# Side-chain choices in a nanobody against a bacterial response regulator

The target was an alphaproteobacterial response regulator, or possibly one domain of it: MPLTGKRILVVEDEPIIAFSLEDMLLEDGADVVAVGSLEEGLDQVKAGAFDFAILDINLHGKKSYPIAFELVRKGVRFVFASGYGDAEHPAELADVTTLTKPYVLDDIRDIAIDN

The starting binder was a nanobody (VHH): EVQLVESGGGLVQPGGSLRLSCAASGRTDFVYAMAWFRQAPGQEREFVAGIDLIDDSILYADSVRGRFTNSRDNSKNTLYLQMNSLRAEDTAVYYCAARPYTPDEDISLLRLYSYWGQGTLVTVSS

Computed backbone of the complex, before any changes:
């Protein structure tokens, strides 16, 4: 399993998309935590230890940047996911990879494995 | 850019009530707390009430607790301050403020607020 031993956080407010990502990562052997809100995502990053994260840019009308800043502070690799035209990221996050929806499974898998 | 526009200020007798509104527009998806501050002549700007937009918790200054109610509408683009049992010491310019995310969760910290309205005057006078 390519992701065996990896603990991965998924922050995605659309349940069908979250289930699809979780199923894909579980099939590769990951330990997955999926949450759907800014508050839950922040709680998880502060409390948990993750190897990688996939972070939707927009969560219920707010940017997910609070979660992103905490991931950076903890040294956790992550990618943004975008379904629409990009907003400019804060300068501190300018180098973070952003994947455009719909997800290409191999792109997500390849980034998570290279961790 | 976030724009904040206050309204609802005016002249009121002691014991009266006013409701302040703050309409937010622009890049509100980057705003993670909103608050009311006030400034009386010759005084420092002081925290009155605020809402943390991540967990919806509300904080009041001790001087207004029980008299003022902070709330927002279902769209969450407008912040309200219901001010009851007004006193002469409540006379001030009231400012709506908004801030981006910071690791410091204390929403009363004036220095962390980046966006400010122009203020609305509340005068409590007999």
């Amino acid at each position: 399993m390519p992701l065996t031993g990896k603990r991965i956080l998924v922050v995605e407010d659309e349940p069908i998309i979250a289930f699809s990502l979780e199923d894909m990562l579980l099939e590769d052997g990951a330990d997955v935590v999926a949450v759907g809100s800014l508050e839950e995502g922040l709680d998880q990053v502060k409390a948990g230890a993750f190897d990688f994260a996939i972070l939707d840019i927009n969560l219920h009308g707010k940017k997910s940047y609070p979660i992103a800043f905490e991931l950076v502070r903890k040294g956790v690799r992550f990618v943004f996911a975008s379904g629409y035209g990009d907003a400019e990221h804060p300068a501190e996050l300018a180098d973070v990879t952003t994947l455009t929806k719909p997800y290409v499974l191999d792109d997500i898998r390849d980034i998570a494995i290279d961790n | 850019e976030v724009q904040l526009v206050e309204s609802g200020g005016g002249l009121v007798q002691p014991g009266g009530s006013l409701r302040l509104s703050c309409a937010a527009s622009g890049r509100t998806d980057f705003v993670y707390a909103m608050a009311w501050f006030r400034q009386a002549p010759g005084q420092e700007r002081e925290f009155v009430a605020g809402i943390d937009l991540i967990d919806d918790s509300i904080l009041y200054a001790d001087s207004v607790r029980g008299r003022f109610t902070n709330s927002r509408d279902n769209s969450k683009n407008t912040l309200y301050l219901q001010m009851n049992s007004l006193r002469a010491e409540d006379t001030a310019v009231y400012y709506c403020a908004a801030r981006p995310y910071t690791p410091d969760e204390d929403i009363s910290l004036l220095r962390l607020y980046s966006y400010w309205g122009q203020g609305t005057l509340v005068t409590v006078s007999s």

The site joined two helical stretches of the target, one bearing L38, E39, L42, D43 and K46 and the other Y65, P66, F69, E70 and R73, with a loop bearing K62 and K63. The nanobody approached it with all three binding loops, CDR1 to CDR3.

All structures and outcomes here were computed, so experiments might tell a different story. Residues are numbered sequentially along each chain, without an antibody numbering scheme. Each variant was made from, and compared with, the best design up to that point, called the parent sequence.

## CDR2 beside the target's acidic residues

The first substitution was D55→H in CDR2, where the aspartate lay against the target's E39, placing two negative charges together. Under D55→H, the interface was predicted to become stronger. The histidine only grazed target D43, so the benefit probably came from relieving repulsion. CDR1 also shifted, losing polar contacts with target K62 and K63 while the binder's F30 reached target P90. This variant became the parent sequence.

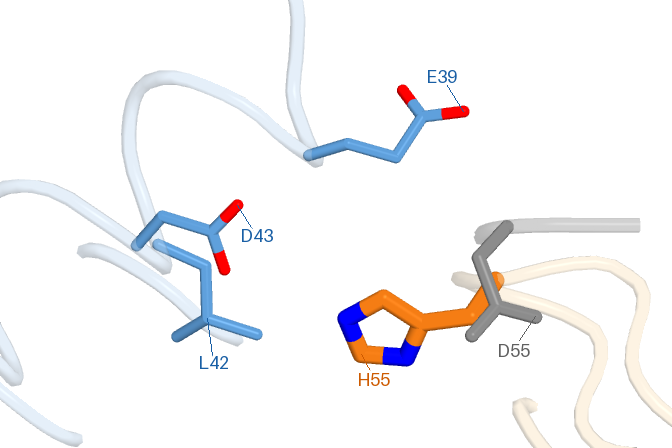
D55→H near target E39, L42 and D43, with the old side chain gray, the new one orange and target residues blue. These views use one predicted model apiece and draw its polar contacts as dashes; the text follows the consensus of the predictions, so the two can differ.

## CDR3 and CDR1 along the helices

In CDR3, Y101→L replaced a tyrosine that rested on target L42, P66 and E70 and hydrogen-bonded to K46 and E70. The variant's modelled interaction lost a great deal of strength against the parent sequence. No reliable binding pose emerged. Leucine is hydrophobic but has neither a flat ring nor a hydroxyl, and either omission may have mattered.

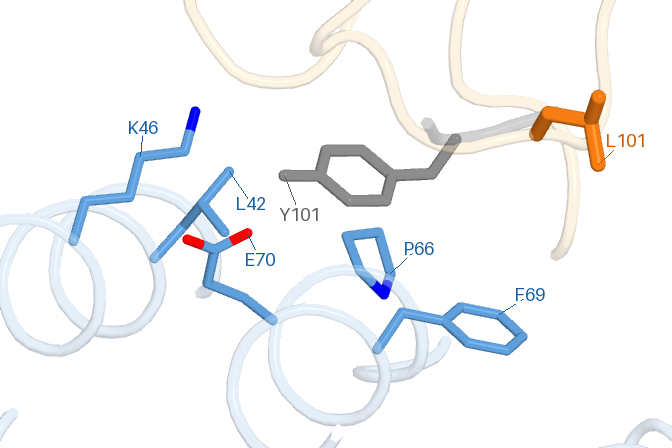
Y101→L with target L42, K46, P66, F69 and E70.

L110→P altered a CDR3 residue that had no persistent contact with the target. Predicted binding improved, and the substitution was carried forward. The proline made no lasting contact either, so the contacts did not explain the gain. Proline restricts the backbone and may have steadied the loop.

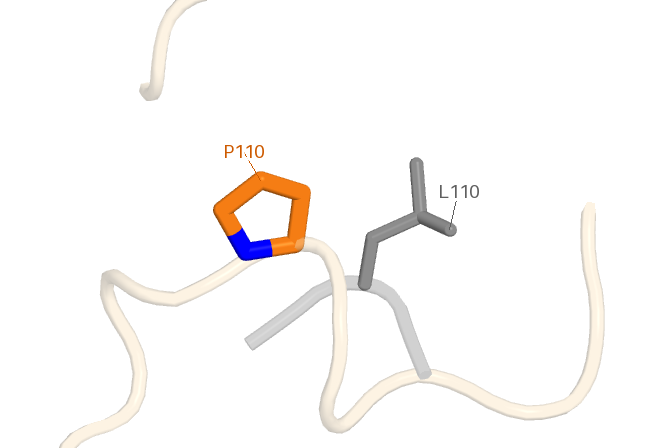
L110→P, with no target residue near enough to be drawn.

In CDR1, Y32→K replaced a tyrosine that lay against target L38 and P66 and hydrogen-bonded to the backbone of K63. Computationally, this variant bound far less favorably than the parent sequence. It could not be placed on the target with confidence. A flexible, charged chain was probably a poor substitute for a ring on this nonpolar patch, especially near the target's own lysines.

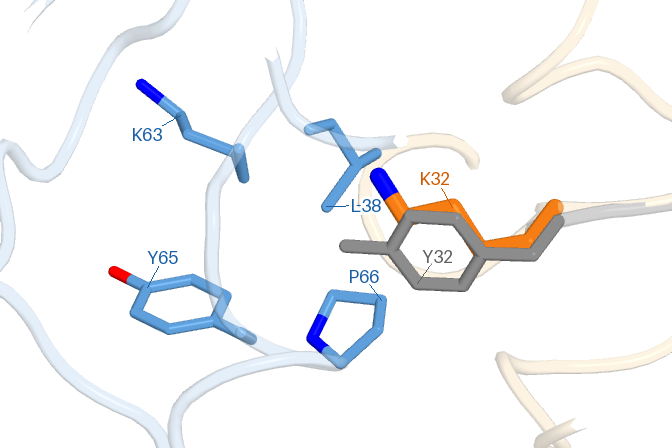
Y32→K, laid onto the earlier design's pose, with target L38, K63, Y65 and P66.

Y101→S returned to the CDR3 tyrosine that covered target L42 and P66 and bonded to K46 and E70. The interface was predicted to become much weaker, again without a dependable pose. Serine retains a hydroxyl but holds it close to the backbone, which suggested that the group was of little use without the ring's reach and surface.

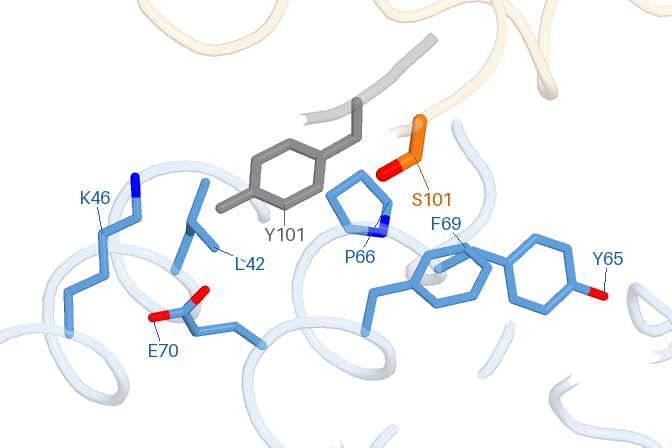
Y101→S with target L42, K46, Y65, P66, F69 and E70.

F30→W/Y101→P combined a substitution at that tyrosine with one in CDR1, where F30 touched target Y65 and P90. The computed interaction lost strength against the parent sequence. W30 kept the same partners, but P101 touched only target Y65, and the binder settled differently, bringing its P103 against target F69. Losing the tyrosine was a plausible cause, although the two substitutions could not be judged separately.

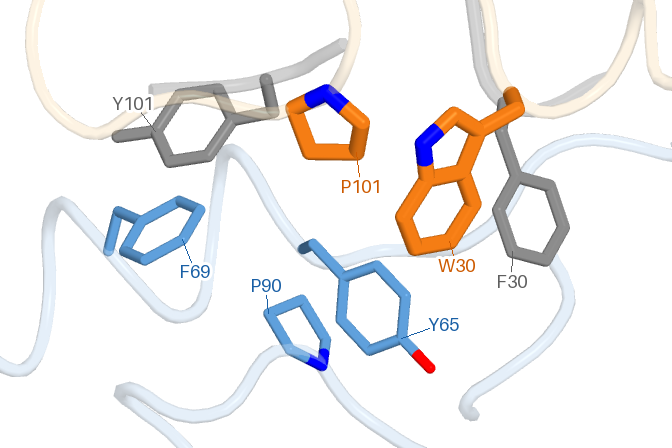
F30→W/Y101→P with target Y65, F69 and P90, the old binder laid onto the new pose.

## The charged rim around K46, K62 and E70

D56→E/P103→I changed a CDR2 aspartate that formed a salt bridge with target K62 and a CDR3 proline whose backbone hydrogen-bonded to target K46. Predicted binding worsened. E56 found no stable partner despite keeping the charge, while I103 leaned on target R73. The binder's Y101 lost its bond to K46, and its E105 came close to the like-charged target E70. Either substitution could have unsettled these polar contacts.

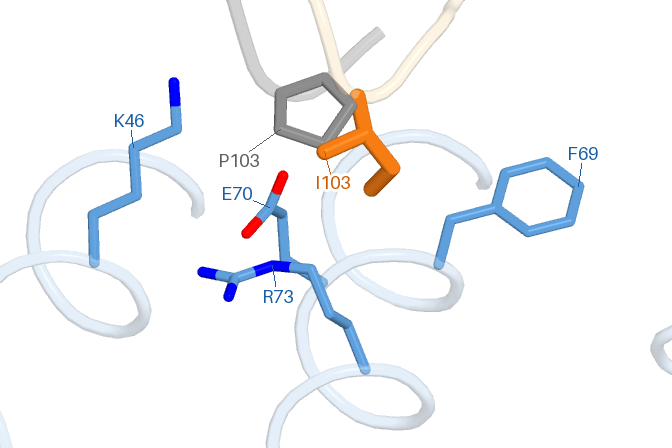
P103→I with target K46, F69, E70 and R73.

E105→Y removed a CDR3 glutamate that made a salt bridge with target K46. In the model, the variant bound less favorably than the parent sequence. The tyrosine lay along K46 and hydrogen-bonded to it, but the binder's Y101 and P103 both lost their bonds to that lysine. A neutral contact apparently could not replace the charge pair.

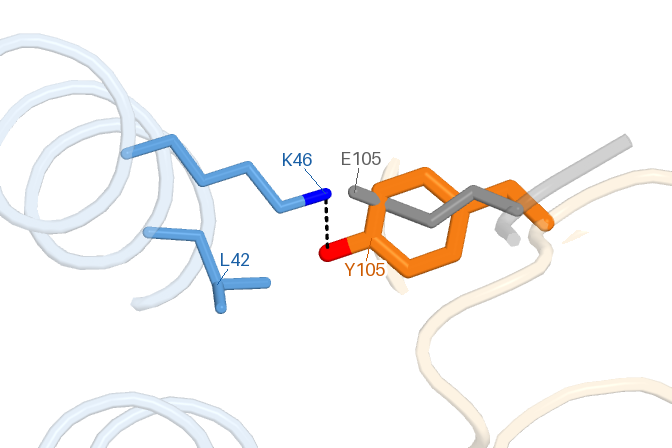
E105→Y with target L42 and K46.

Y101→W put a larger aromatic group in place of the tyrosine that spanned target L42, P66, K46 and E70. The interface was expected to become weaker. Tryptophan rested on target P66 and F69 but made neither of the tyrosine's hydrogen bonds, and contacts with the target's lysine loop were rearranged. The larger ring seemed able to supply packing without the polar fit.

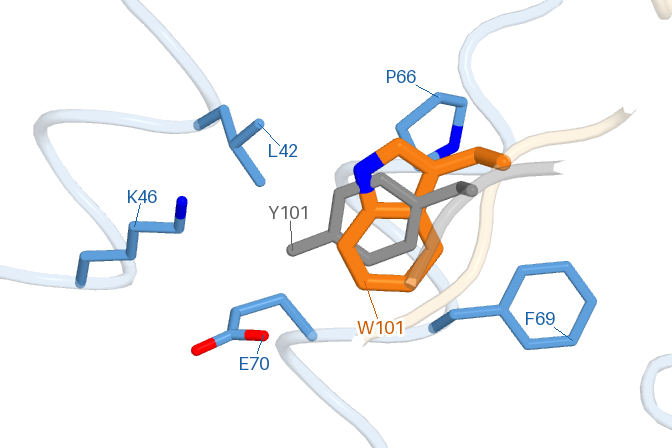
Y101→W with target L42, K46, P66, F69 and E70.

P103→S changed only the CDR3 proline whose backbone bonded to target K46. The predicted interaction kept about the strength of the parent sequence, which was retained. Serine preserved the backbone bond and added hydrogen bonds to target E70 and R73. Their value may have been offset by the cost of displacing water or of loosening the loop.

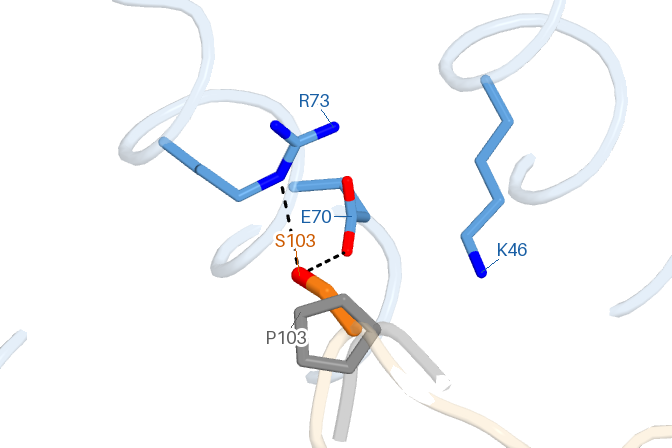
P103→S with target K46, E70 and R73.

L53→T/Y101→H paired a CDR2 leucine, whose backbone hydrogen-bonded to target K62, with the CDR3 tyrosine lying over target L42 and P66. Modelled binding worsened sharply, and no trustworthy pose was found. Histidine's shorter, more polar ring may have failed to span the tyrosine's partners, in keeping with the other replacements at 101, but a contribution from T53 could not be excluded.

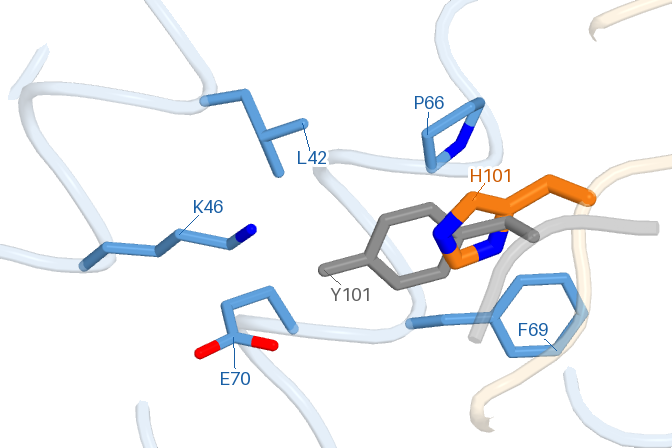
Y101→H with target L42, K46, P66, F69 and E70.

F30→I/P103→H replaced the CDR1 phenylalanine touching target Y65 and P90, together with the CDR3 proline bonded to target K46. Computationally, this variant bound far more favorably, and it became the parent sequence. I30 nestled against target K63 and Y65, while H103 hydrogen-bonded to E70 and R73 and lay against the arginine.

The binder's T28 and D29 also regained their polar contacts with target K62 and K63, as its L53 and D56 released K62. A smaller residue at 30 may have let CDR1 sit closer, and histidine offered packing that serine at 103 had lacked. Neither substitution was tested alone, so the credit belonged to the pair.

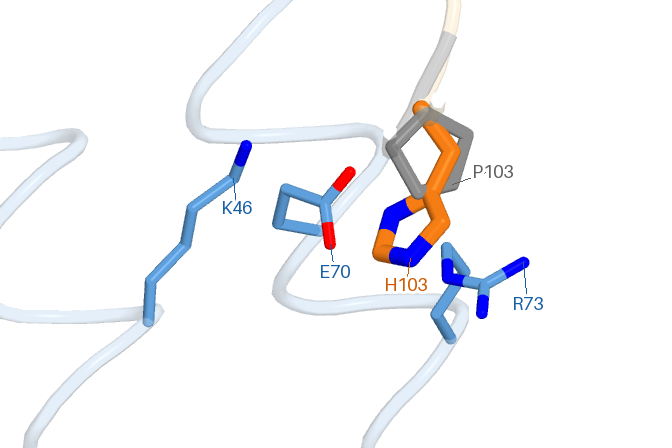
P103→H with target K46, E70 and R73.

E105→K reversed the charge of the CDR3 glutamate paired with target K46. Under this substitution, the interface was predicted to become weaker. The new lysine sat near K46, turning an attraction into a likely repulsion. Together with the tyrosine variant, this pointed to negative charge as the useful property at 105.

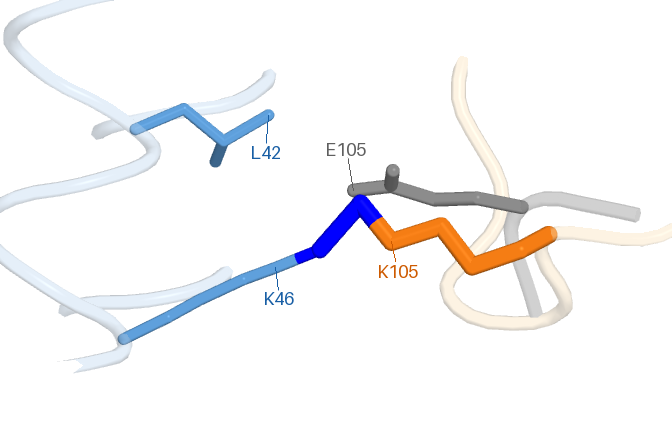
E105→K with target L42 and K46.

## Contacts with the lysine loop and the adjoining helices

I30→R replaced the CDR1 isoleucine that lay against target K63 and Y65. The computed interaction lost much of its strength against the parent sequence. Arginine left both partners and hydrogen-bonded to the backbone of target E88. Farther away, the binder's H55 lost a hydrogen bond to target D43, and its Y101 no longer rested on E70. A long, positive side chain was probably ill suited to a place beside K63.

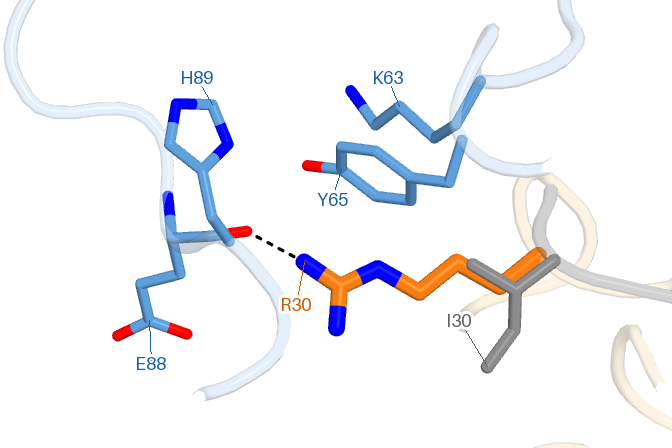
I30→R with target K63, Y65, E88 and H89.

I54→A shortened a CDR2 side chain that fitted among target L38, E39, L42 and P66. Predicted binding worsened greatly. Alanine reached only L38, and the binder's T28 and D29 lost their polar contacts with target K62 and K63. New bonds elsewhere, including a salt bridge from the binder's D56 to K62, did not compensate. The isoleucine's bulk probably both buried nonpolar surface and helped to fix the binder's orientation.

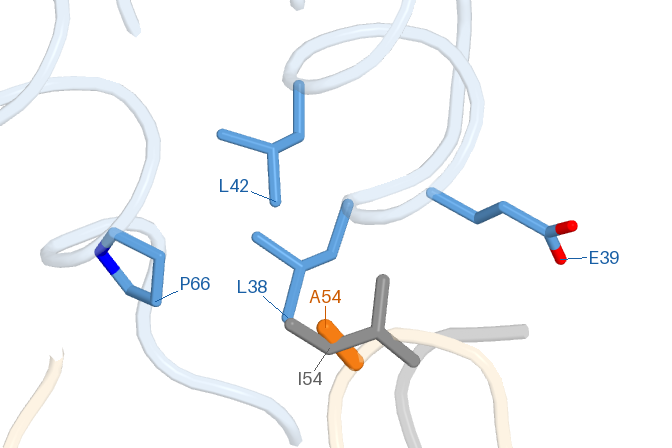
I54→A with target L38, E39, L42 and P66.

H103→D exchanged the CDR3 histidine that engaged target E70 and R73 for an acid. In the model, this variant bound less favorably than the parent sequence. Aspartate made no lasting contact, and the binder's Y101 lost its hold on target L42 and E70. Although an acid might have paired with R73, repulsion from E70 may have prevailed.

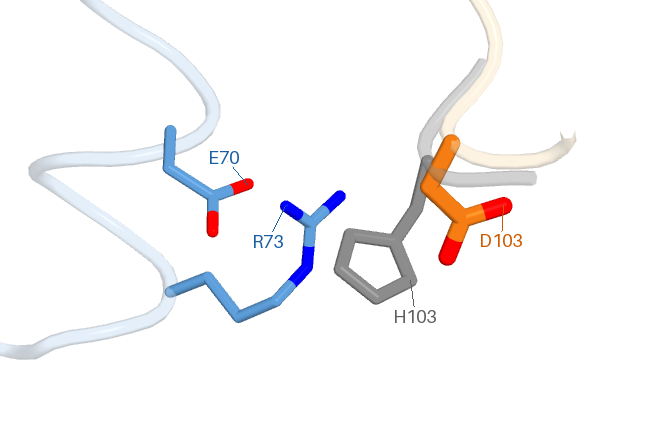
H103→D with target E70 and R73.

I30→Q placed a neutral amide where the CDR1 isoleucine met target K63 and Y65. The interface was predicted to become neither stronger nor weaker, and isoleucine stayed. Glutamine packed against the same partners, although the binder's H55 lost its bond to target D43. Position 30 therefore seemed to tolerate polarity, and arginine's difficulty more likely lay in its charge or length.

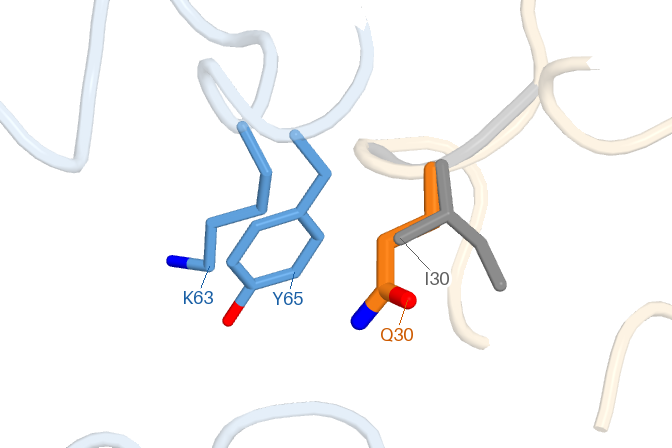
I30→Q with target K63 and Y65.

L53→E introduced a negative charge in CDR2, where the leucine now only brushed target K62. The modelled interaction kept roughly the strength of the parent sequence, and the substitution was not adopted. Glutamate formed a salt bridge with K62, while the binder's H55 moved its hydrogen bond from target D43 to E39. A salt bridge at an exposed edge competes with water, which may explain why this one brought no clear gain.

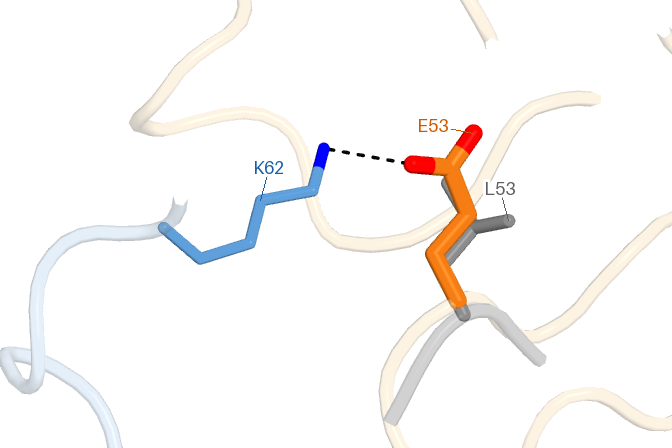
L53→E with target K62.

## The interface as a whole

The best design overall carried F30→I/D55→H/P103→H/L110→P: EVQLVESGGGLVQPGGSLRLSCAASGRTDIVYAMAWFRQAPGQEREFVAGIDLIHDSILYADSVRGRFTNSRDNSKNTLYLQMNSLRAEDTAVYYCAARPYTHDEDISLPRLYSYWGQGTLVTVSS

It was predicted to bind far better than the starting nanobody, and its interface was modelled with confidence.

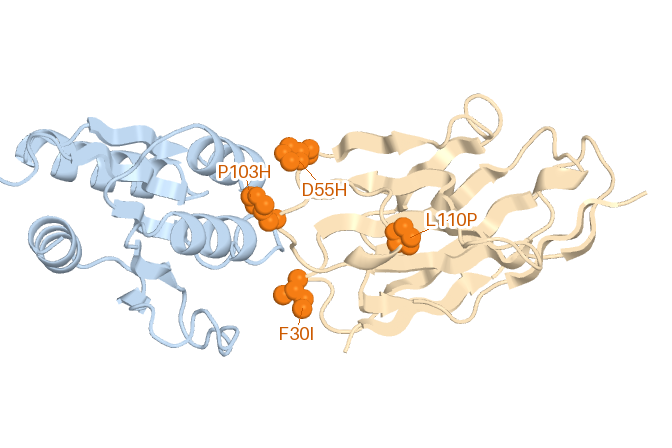
The final complex, with the target pale blue, the binder pale orange and the side chains that differ from the start shown as orange spheres.

The predictions favored a nonpolar center covering target L38, L42, P66 and F69, supplied by the binder's Y32, I54 and Y101. Position 54 needed more bulk than alanine, and position 32 suited tyrosine far better than lysine. At 101, no variant lacking tyrosine matched its parent sequence, probably because this residue combined a broad ring with a hydroxyl that reached target E70.

Around that center, the predictions favored an acid at binder position 105 facing target K46, histidine at 55 beside E39 and D43, and histidine at 103 across E70 and R73. A medium-sized, uncharged residue at 30, either isoleucine or glutamine, suited target K63 and Y65, alongside bonds from the binder's T28, D29 and V31 to the lysine loop. Proline at 110 was favored without a steady contact of its own.

The choices to avoid were acids at 55 and 103, positive charges at 30, 32 and 105, and smaller side chains in the center. Extra polar contacts at the rim did not by themselves improve predicted binding.